The target is the ribonuclease P protein component from Chloroflexota: MPRPARLRRPEQFARVRRDGKTWAHPYFILNAARNRAGRSRAGFVVPKRFGKAHERNLAKRRMSEAIRLLWTYIVPGWDVVLVVRAPVLTVAFHDLERALADMLRRAHLWVTPLEQEATHVTPDRPGDHSPISTLLTPDTS

The starting design is a 93-residue minibinder: QILLVDLKDFENAYGEDNDELKKVVKLLEKSGGKLSSSDAKQMLKIFKKKLKTIKQNPEYDEERKAIIQFYAEEIIDELEELLEEIEKEEEKQ

Here is the predicted structure of the unmutated complex.
Amino acid sequence: MPRPARLRRPEQFARVRRDGKTWAHPYFILNAARNRAGRSRAGFVVPKRFGKAHERNLAKRRMSEAIRLLWTYIVPGWDVVLVVRAPVLTVAFHDLERALADMLRRAHLWVTPLEQEATHVTPDRPGDHSPISTLLTPDTS
Amino acid sequence: QILLVDLKDFENAYGEDNDELKKVVKLLEKSGGKLSSSDAKQMLKIFKKKLKTIKQNPEYDEERKAIIQFYAEEIIDELEELLEEIEKEEEKQ
Repeated sequence: MPRPARLRRPEQFARVRRDGKTWAHPYFILNAARNRAGRSRAGFVVPKRFGKAHERNLAKRRMSEAIRLLWTYIVPGWDVVLVVRAPVLTVAFHDLERALADMLRRAHLWVTPLEQEATHVTPDRPGDHSPISTLLTPDTS
Repeated sequence: QILLVDLKDFENAYGEDNDELKKVVKLLEKSGGKLSSSDAKQMLKIFKKKLKTIKQNPEYDEERKAIIQFYAEEIIDELEELLEEIEKEEEKQ
């Protein structure tokens, strides 16, 4: 499984807050914005009031593992920020993973298997810049 | 500074009926980072009060309230860090 490219710098997170859209689930908040890097990147926020250091590290690890397992289904070209909420420490991991997949679909950041196959096709026809290629990018948000 | 950007974004999105938030944004803009500890504490008080009133807005469902709380708590954390820096500088004087 490929590891997600990461957001780490405060200005990267600030841009996603400013330019992006936000959705909330009882387990986490999803904040996402289009980028110009051509690939998606993941960032994680554990609020300072969340808990002790080991609790914060566990929450971050559970959230990062959930998005890593779903990474191949995420539309490229998006910065995706996940803000953990307290239930992340205690819910079953399968429920966390399902909740994240459902949220990615709700946010239109999920690639169906057919669309995923189309994005992996290298152009056999040089110079093909059809609108179909544009439609396979994450521009529906 | 990230704090100023976050304050302006929050005030624009969620502070529409609060003149005190507008004063907070303007004070930070003018100060160039030279706030007193008293000013920083007042900014914290205003933001903490705003969190308490979020549940009073009948237009916000639970999802919206969670989003507002997330952004407000981030600003509170930034203000607390700034207050610590200001108090350190005031002790050196």

The site spans helical residues of the target (P10, E11, A14, R17, R18, R106), strand residues (T22, W23, A24, I29, N31, V45, V83) and loop residues (K48, R49, R85). It mixes hydrophobic surface with plenty of positive charge, and the binder meets it mainly with helix 4. Every structure and binding effect here is computed, not measured.

Each round makes one or two swaps in the template, the best design so far, and compares the variant with it. Swaps always name binder residues.

Round 1. Would E63N make the binder better?

Result: Probably not; it looks far worse. The binder's E63, on helix 4, lies against the target's A24, hydrogen bonds to its backbone and forms a salt bridge with the target's R106. Asparagine is shorter and neutral, so it likely gives up both reach and charge pairing. The variant has no reliable predicted placement.

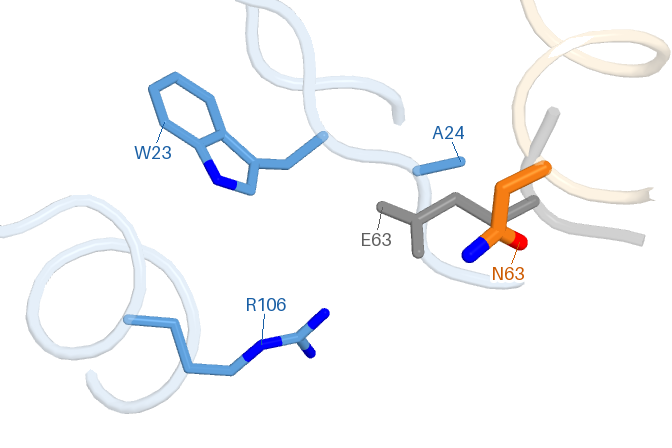
E63N near the target's W23, A24 and R106, with the old side chain gray, the new one orange and target residues blue. The close-ups each come from a single predicted structure, whose polar contacts are dashed; the text counts only contacts that most of the models share.

Round 2. In which direction do E63I and E74Q together push binding?

Result: Sharply downward, in the prediction. Isoleucine cannot make E63's polar contacts, and glutamine removes the charge that pairs the binder's E74 with the target's R17. With no dependable bound structure and both swaps made at once, we can't apportion the loss.

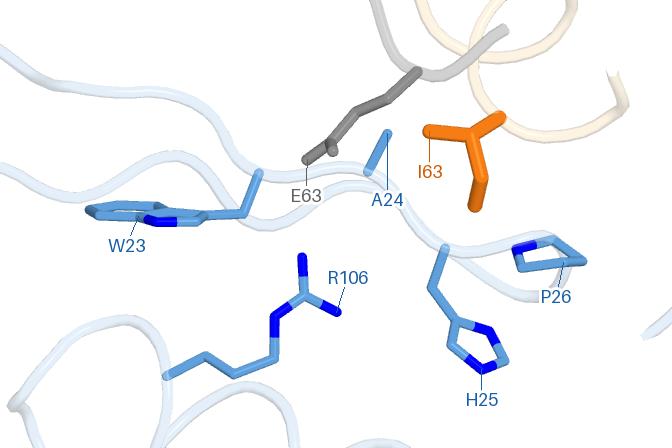
E63I beside the target's W23, A24, H25, P26 and R106.

Round 3. Which tag fits V5I: better, worse or tie?

Result: Worse, and by a wide predicted margin. V5, on the binder's helix 1, only grazes the target's R18. Isoleucine adds just one carbon, yet the binder's placement becomes uncertain. So light a contact doesn't explain so large a drop.

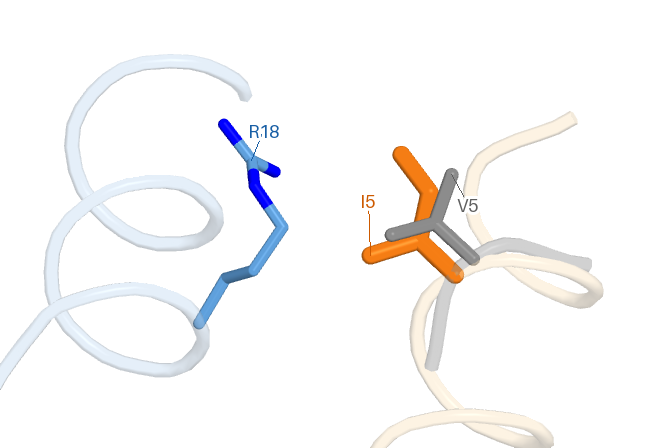
V5I laid onto the earlier design's pose, next to the target's R18.

Round 4. Does the E63W variant hold on to the target more tightly?

Result: Seemingly not; its modelled grip loosens greatly, and no clear binding arrangement emerges. Tryptophan offers ample surface but no negative charge for the target's R106. Small polar, branched hydrophobic and aromatic replacements have all fared badly at 63, which suggests the acidic group matters.

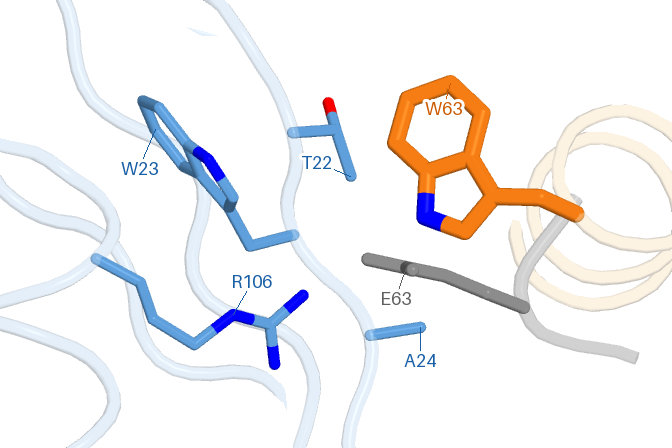
E63W with the target's T22, W23, A24 and R106.

Round 5. Does F70K affect how the binder binds the target?

Result: It seems to: predicted binding weakens drastically. F70, on the binder's helix 4, nestles against the target's R17, I29 and V83. Lysine trades that ring for a positive charge beside an arginine and hydrophobic side chains, a plausible reason the variant finds no convincing fit.

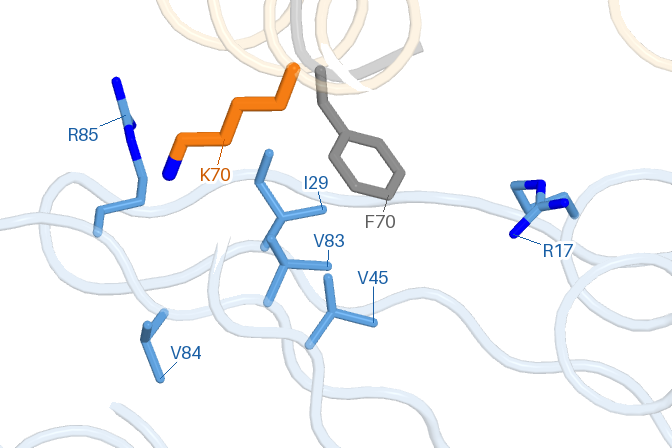
F70K laid onto the earlier design's pose, among the target's R17, I29, V45, V83, V84 and R85.

Round 6. Do D6T and D77S cost us anything in binding?

Result: Yes, some predicted binding is lost. The binder's D6, on helix 1, has no consistent target contact in this template, while D77, on helix 4, touches the target's K48 and pairs with its R49. Losing that salt bridge is a reasonable suspect, but the swaps come together and the new contacts are uncertain.

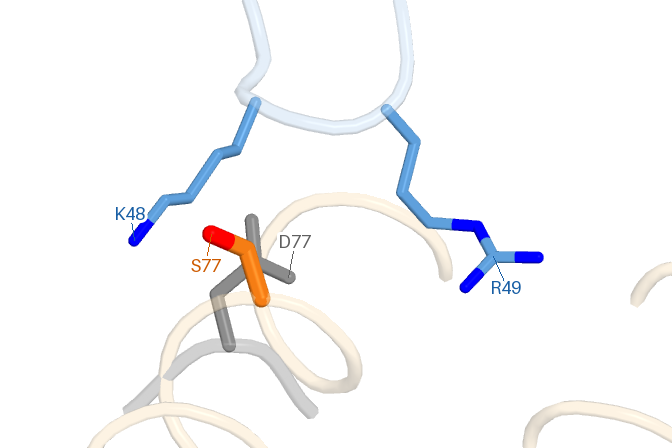
D77S near the target's K48 and R49.

Round 7. Would Y71I make the binder better?

Result: Probably not; it looks worse. The binder's Y71 rests on the target's R17 and hydrogen bonds to its T22. Isoleucine has neither the hydroxyl nor the flat ring that suits an arginine neighbor. Either could matter, and the variant's placement is too doubtful to say which.

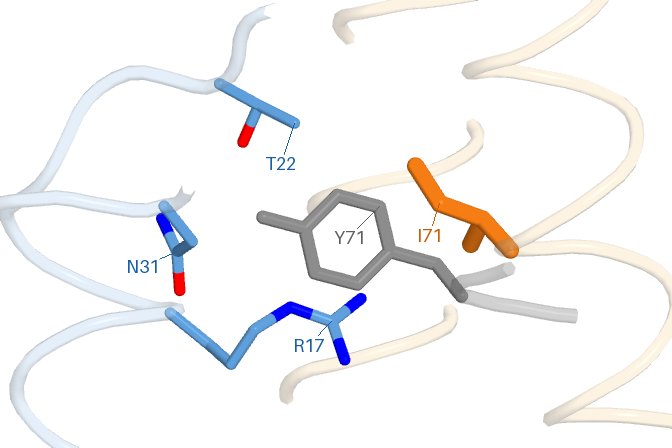
Y71I alongside the target's R17, T22 and N31.

Round 8. In which direction does I67M push binding?

Result: Upward, according to the model. I67, on the binder's helix 4, covers the target's T22 and W23; the longer, more flexible methionine also reaches A24. The binder's A66 picks up the target's R85, though E63 loses its backbone hydrogen bond and E74 its close packing with R17. The wider coverage may outweigh those losses. This variant becomes the template.

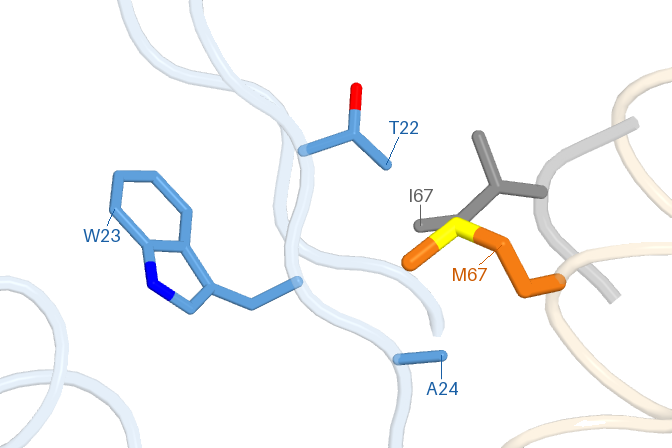
I67M against the target's T22, W23 and A24.

Round 9. Is the variant with Q69E and F70W better, worse or a tie?

Result: Predicted to be far worse. In this template the binder's Q69 hydrogen bonds to the target's R85, while F70 sits against R17, I29 and V83. Glutamate might seem a natural partner for R85, and tryptophan keeps an aromatic ring, but together they yield no trustworthy complex. Neither can be blamed alone.

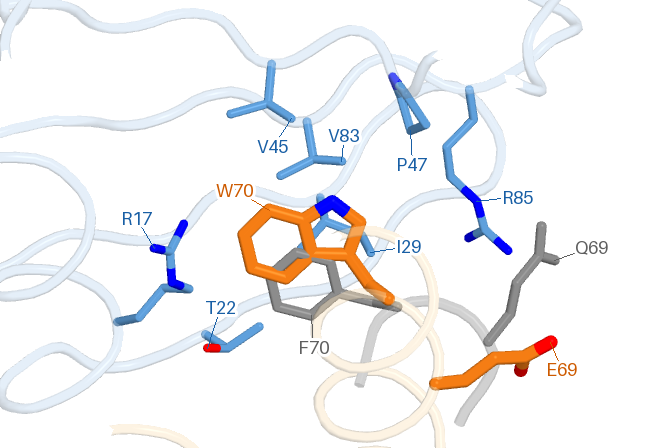
F70W and Q69E with the target's R17, T22, I29, V45, P47, V83 and R85.

Round 10. Does the I2M variant hold on more tightly?

Result: Seemingly not; its predicted grip is much looser. I2, on the binder's helix 1, leans on the target's R18 here. Methionine is also hydrophobic, but may fit less snugly than branched isoleucine. That is only a guess, since the variant's position is unresolved.

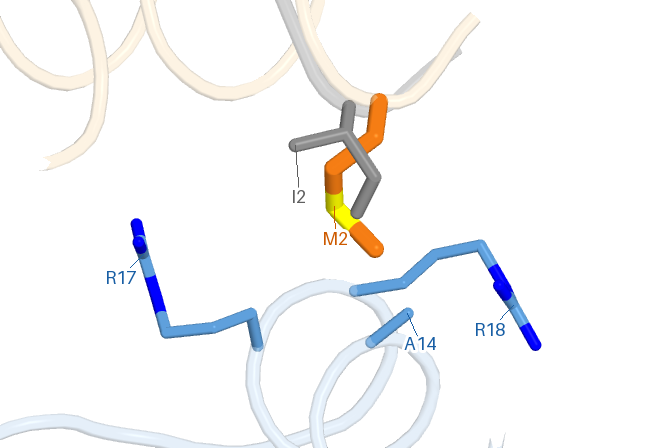
I2M laid onto the earlier design's pose, near the target's A14, R17 and R18.

Round 11. Do L51K and F70W affect binding?

Result: They seem to: computed binding weakens steeply, leaving no credible docking. The binder's L51, on helix 3, makes no lasting target contact, so a lysine there might instead disturb the binder's own packing. The larger ring at 70 could also be responsible, and this pair can't separate the two.

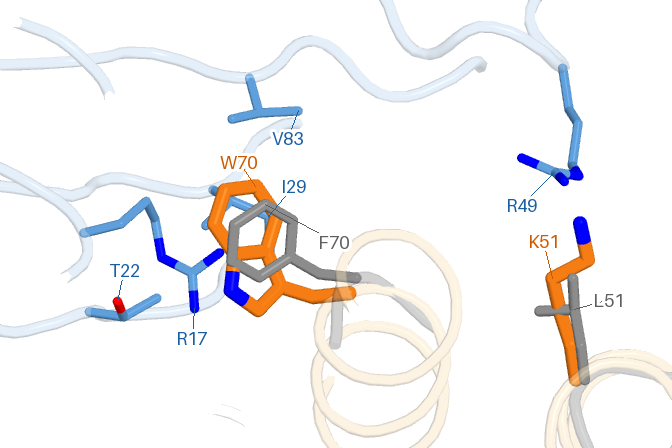
F70W and L51K with the target's R17, T22, I29, R49 and V83.

Round 12. Do M67I and F70W cost us anything in binding?

Result: No, the design gains predicted binding and becomes the template. The binder's W70 keeps the old ring's contacts with the target's R17, I29 and V83 and extends to T22 and N31, while the restored I67 lets go of A24. Elsewhere, the binder's I2 meets P10, E78 pairs with R17, and E63 regains its backbone hydrogen bond. A66 leaves R85 and Y71 leaves T22.

This variant is simply the starting design plus F70W, and it beats a template that already beat the start. Tryptophan therefore helps alongside I67, probably by covering more of the patch. Its earlier failures could reflect either the accompanying swaps or a poor match with M67.

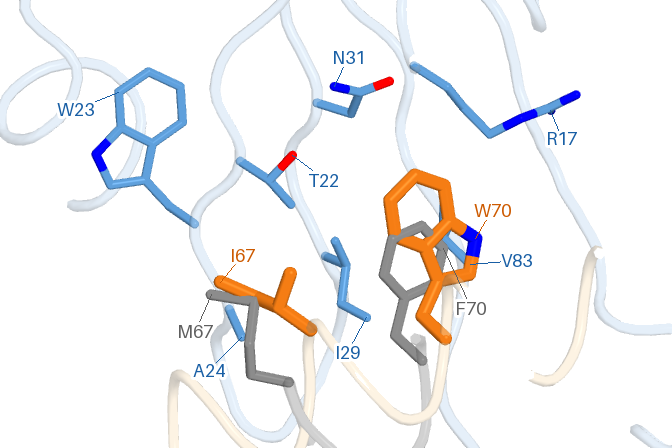
F70W and M67I against the target's R17, T22, W23, A24, I29, N31 and V83.

Round 13. Would K49R make the binder better?

Result: Probably, yes; predicted binding improves, and the swap joins the template. This is the binder's position 49, on helix 3, distinct from the target's R49. Neither lysine nor arginine there holds a regular contact with the target, so the contacts leave the gain unexplained.

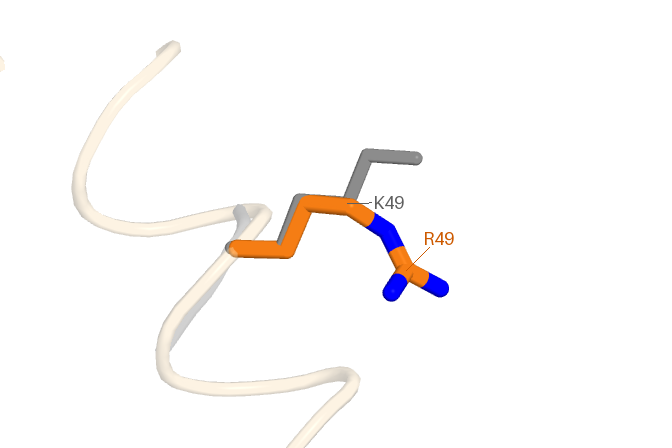
K49R, with the old binder laid onto the new pose and no target residue close enough to draw.

Round 14. In which direction do E73R and E78F push binding?

Result: Far downward in the model, with no settled placement. The binder's E73 just brushes the target's R49, and E78 forms a salt bridge with its R17. One swap puts like charges near each other and the other removes a charge pair, so either or both could hurt.

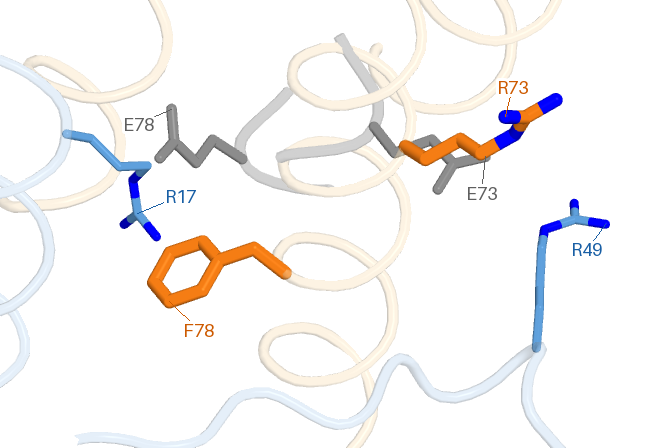
E73R and E78F near the target's R17 and R49.

Round 15. How should we tag E16K with R64E: better, worse or tie?

Result: Much worse, as predicted binding goes. Neither the binder's E16, in a loop, nor its R64, on helix 4, steadily touches the target, yet the variant has no dependable bound position. Reversing their charges might upset the binder itself, but the interface offers no explanation.

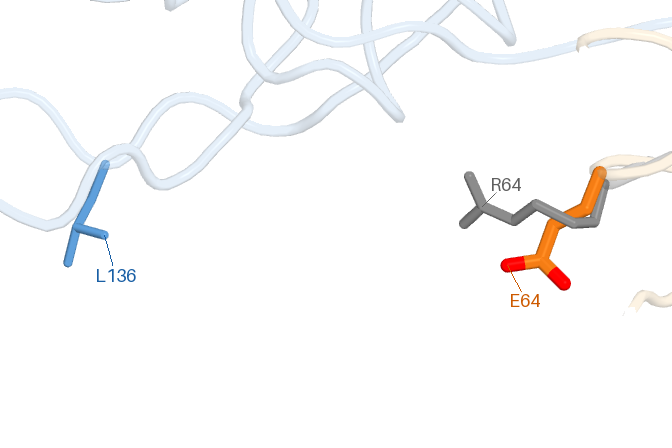
R64E near the target's L136.

Round 16. Does I2M, made in the current template, hold on more tightly?

Result: Seemingly not; its modelled grip loosens greatly. The binder's I2 now sits against the target's P10 and A14. Methionine keeps A14 but exchanges P10 for the charged E11, plausibly a poorer neighbor for a hydrophobic side chain. Its loss in both templates suggests that isoleucine's shape suits this position better.

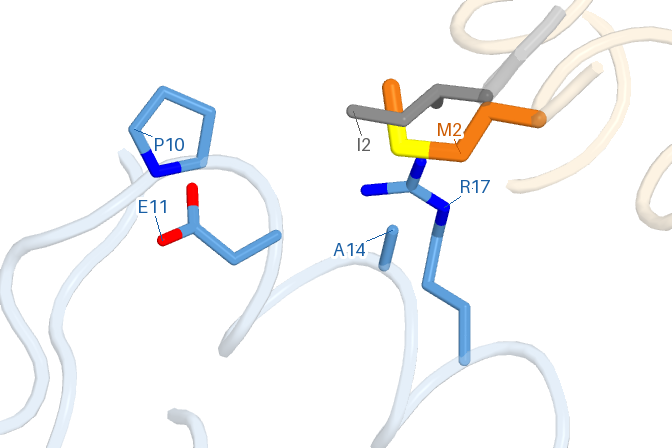
I2M beside the target's P10, E11, A14 and R17.

The best design overall comes from round 13. It carries F70W and K49R and is predicted to bind far better than the start: QILLVDLKDFENAYGEDNDELKKVVKLLEKSGGKLSSSDAKQMLKIFKRKLKTIKQNPEYDEERKAIIQWYAEEIIDELEELLEEIEKEEEKQ

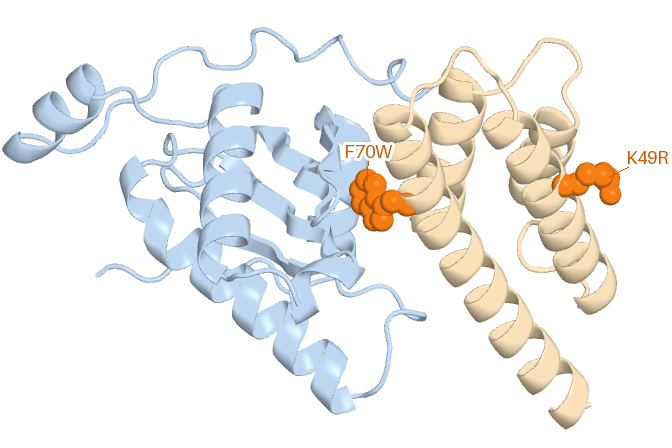
The final complex, with the target pale blue, the binder pale orange and side chains that differ from the start as orange spheres.

So what does this target want from a binder? The predictions favor a helix 4 with a hydrophobic center. Position 70 takes a large aromatic, best as tryptophan alongside I67, to cover the target's R17, T22, I29, N31 and V83. I67 lies across the target's T22, W23 and A24, where methionine also works when 70 is phenylalanine. The binder's Y71 adds a ring against R17.

Around that center, the predictions favor acids facing the target's positive charges: E63 for R106 and the A24 backbone, D77 for K48 and R49, and E74, E78 and, in the final model, D6 for R17. Only E63 was swapped on its own, so the case for the others is less direct. On helix 1, the models prefer compact, branched side chains, with I2 against the target's P10 and A14 and V5 against its R18. Arginine is favored at the binder's position 49, for reasons unknown.

The predictions argue against removing the interface acids, putting lysine at 70, trading Y71 for isoleucine, or lengthening the side chains at 2 and 5. They also counsel care with charge changes outside the interface, and with dismissing a swap that has failed only in combination.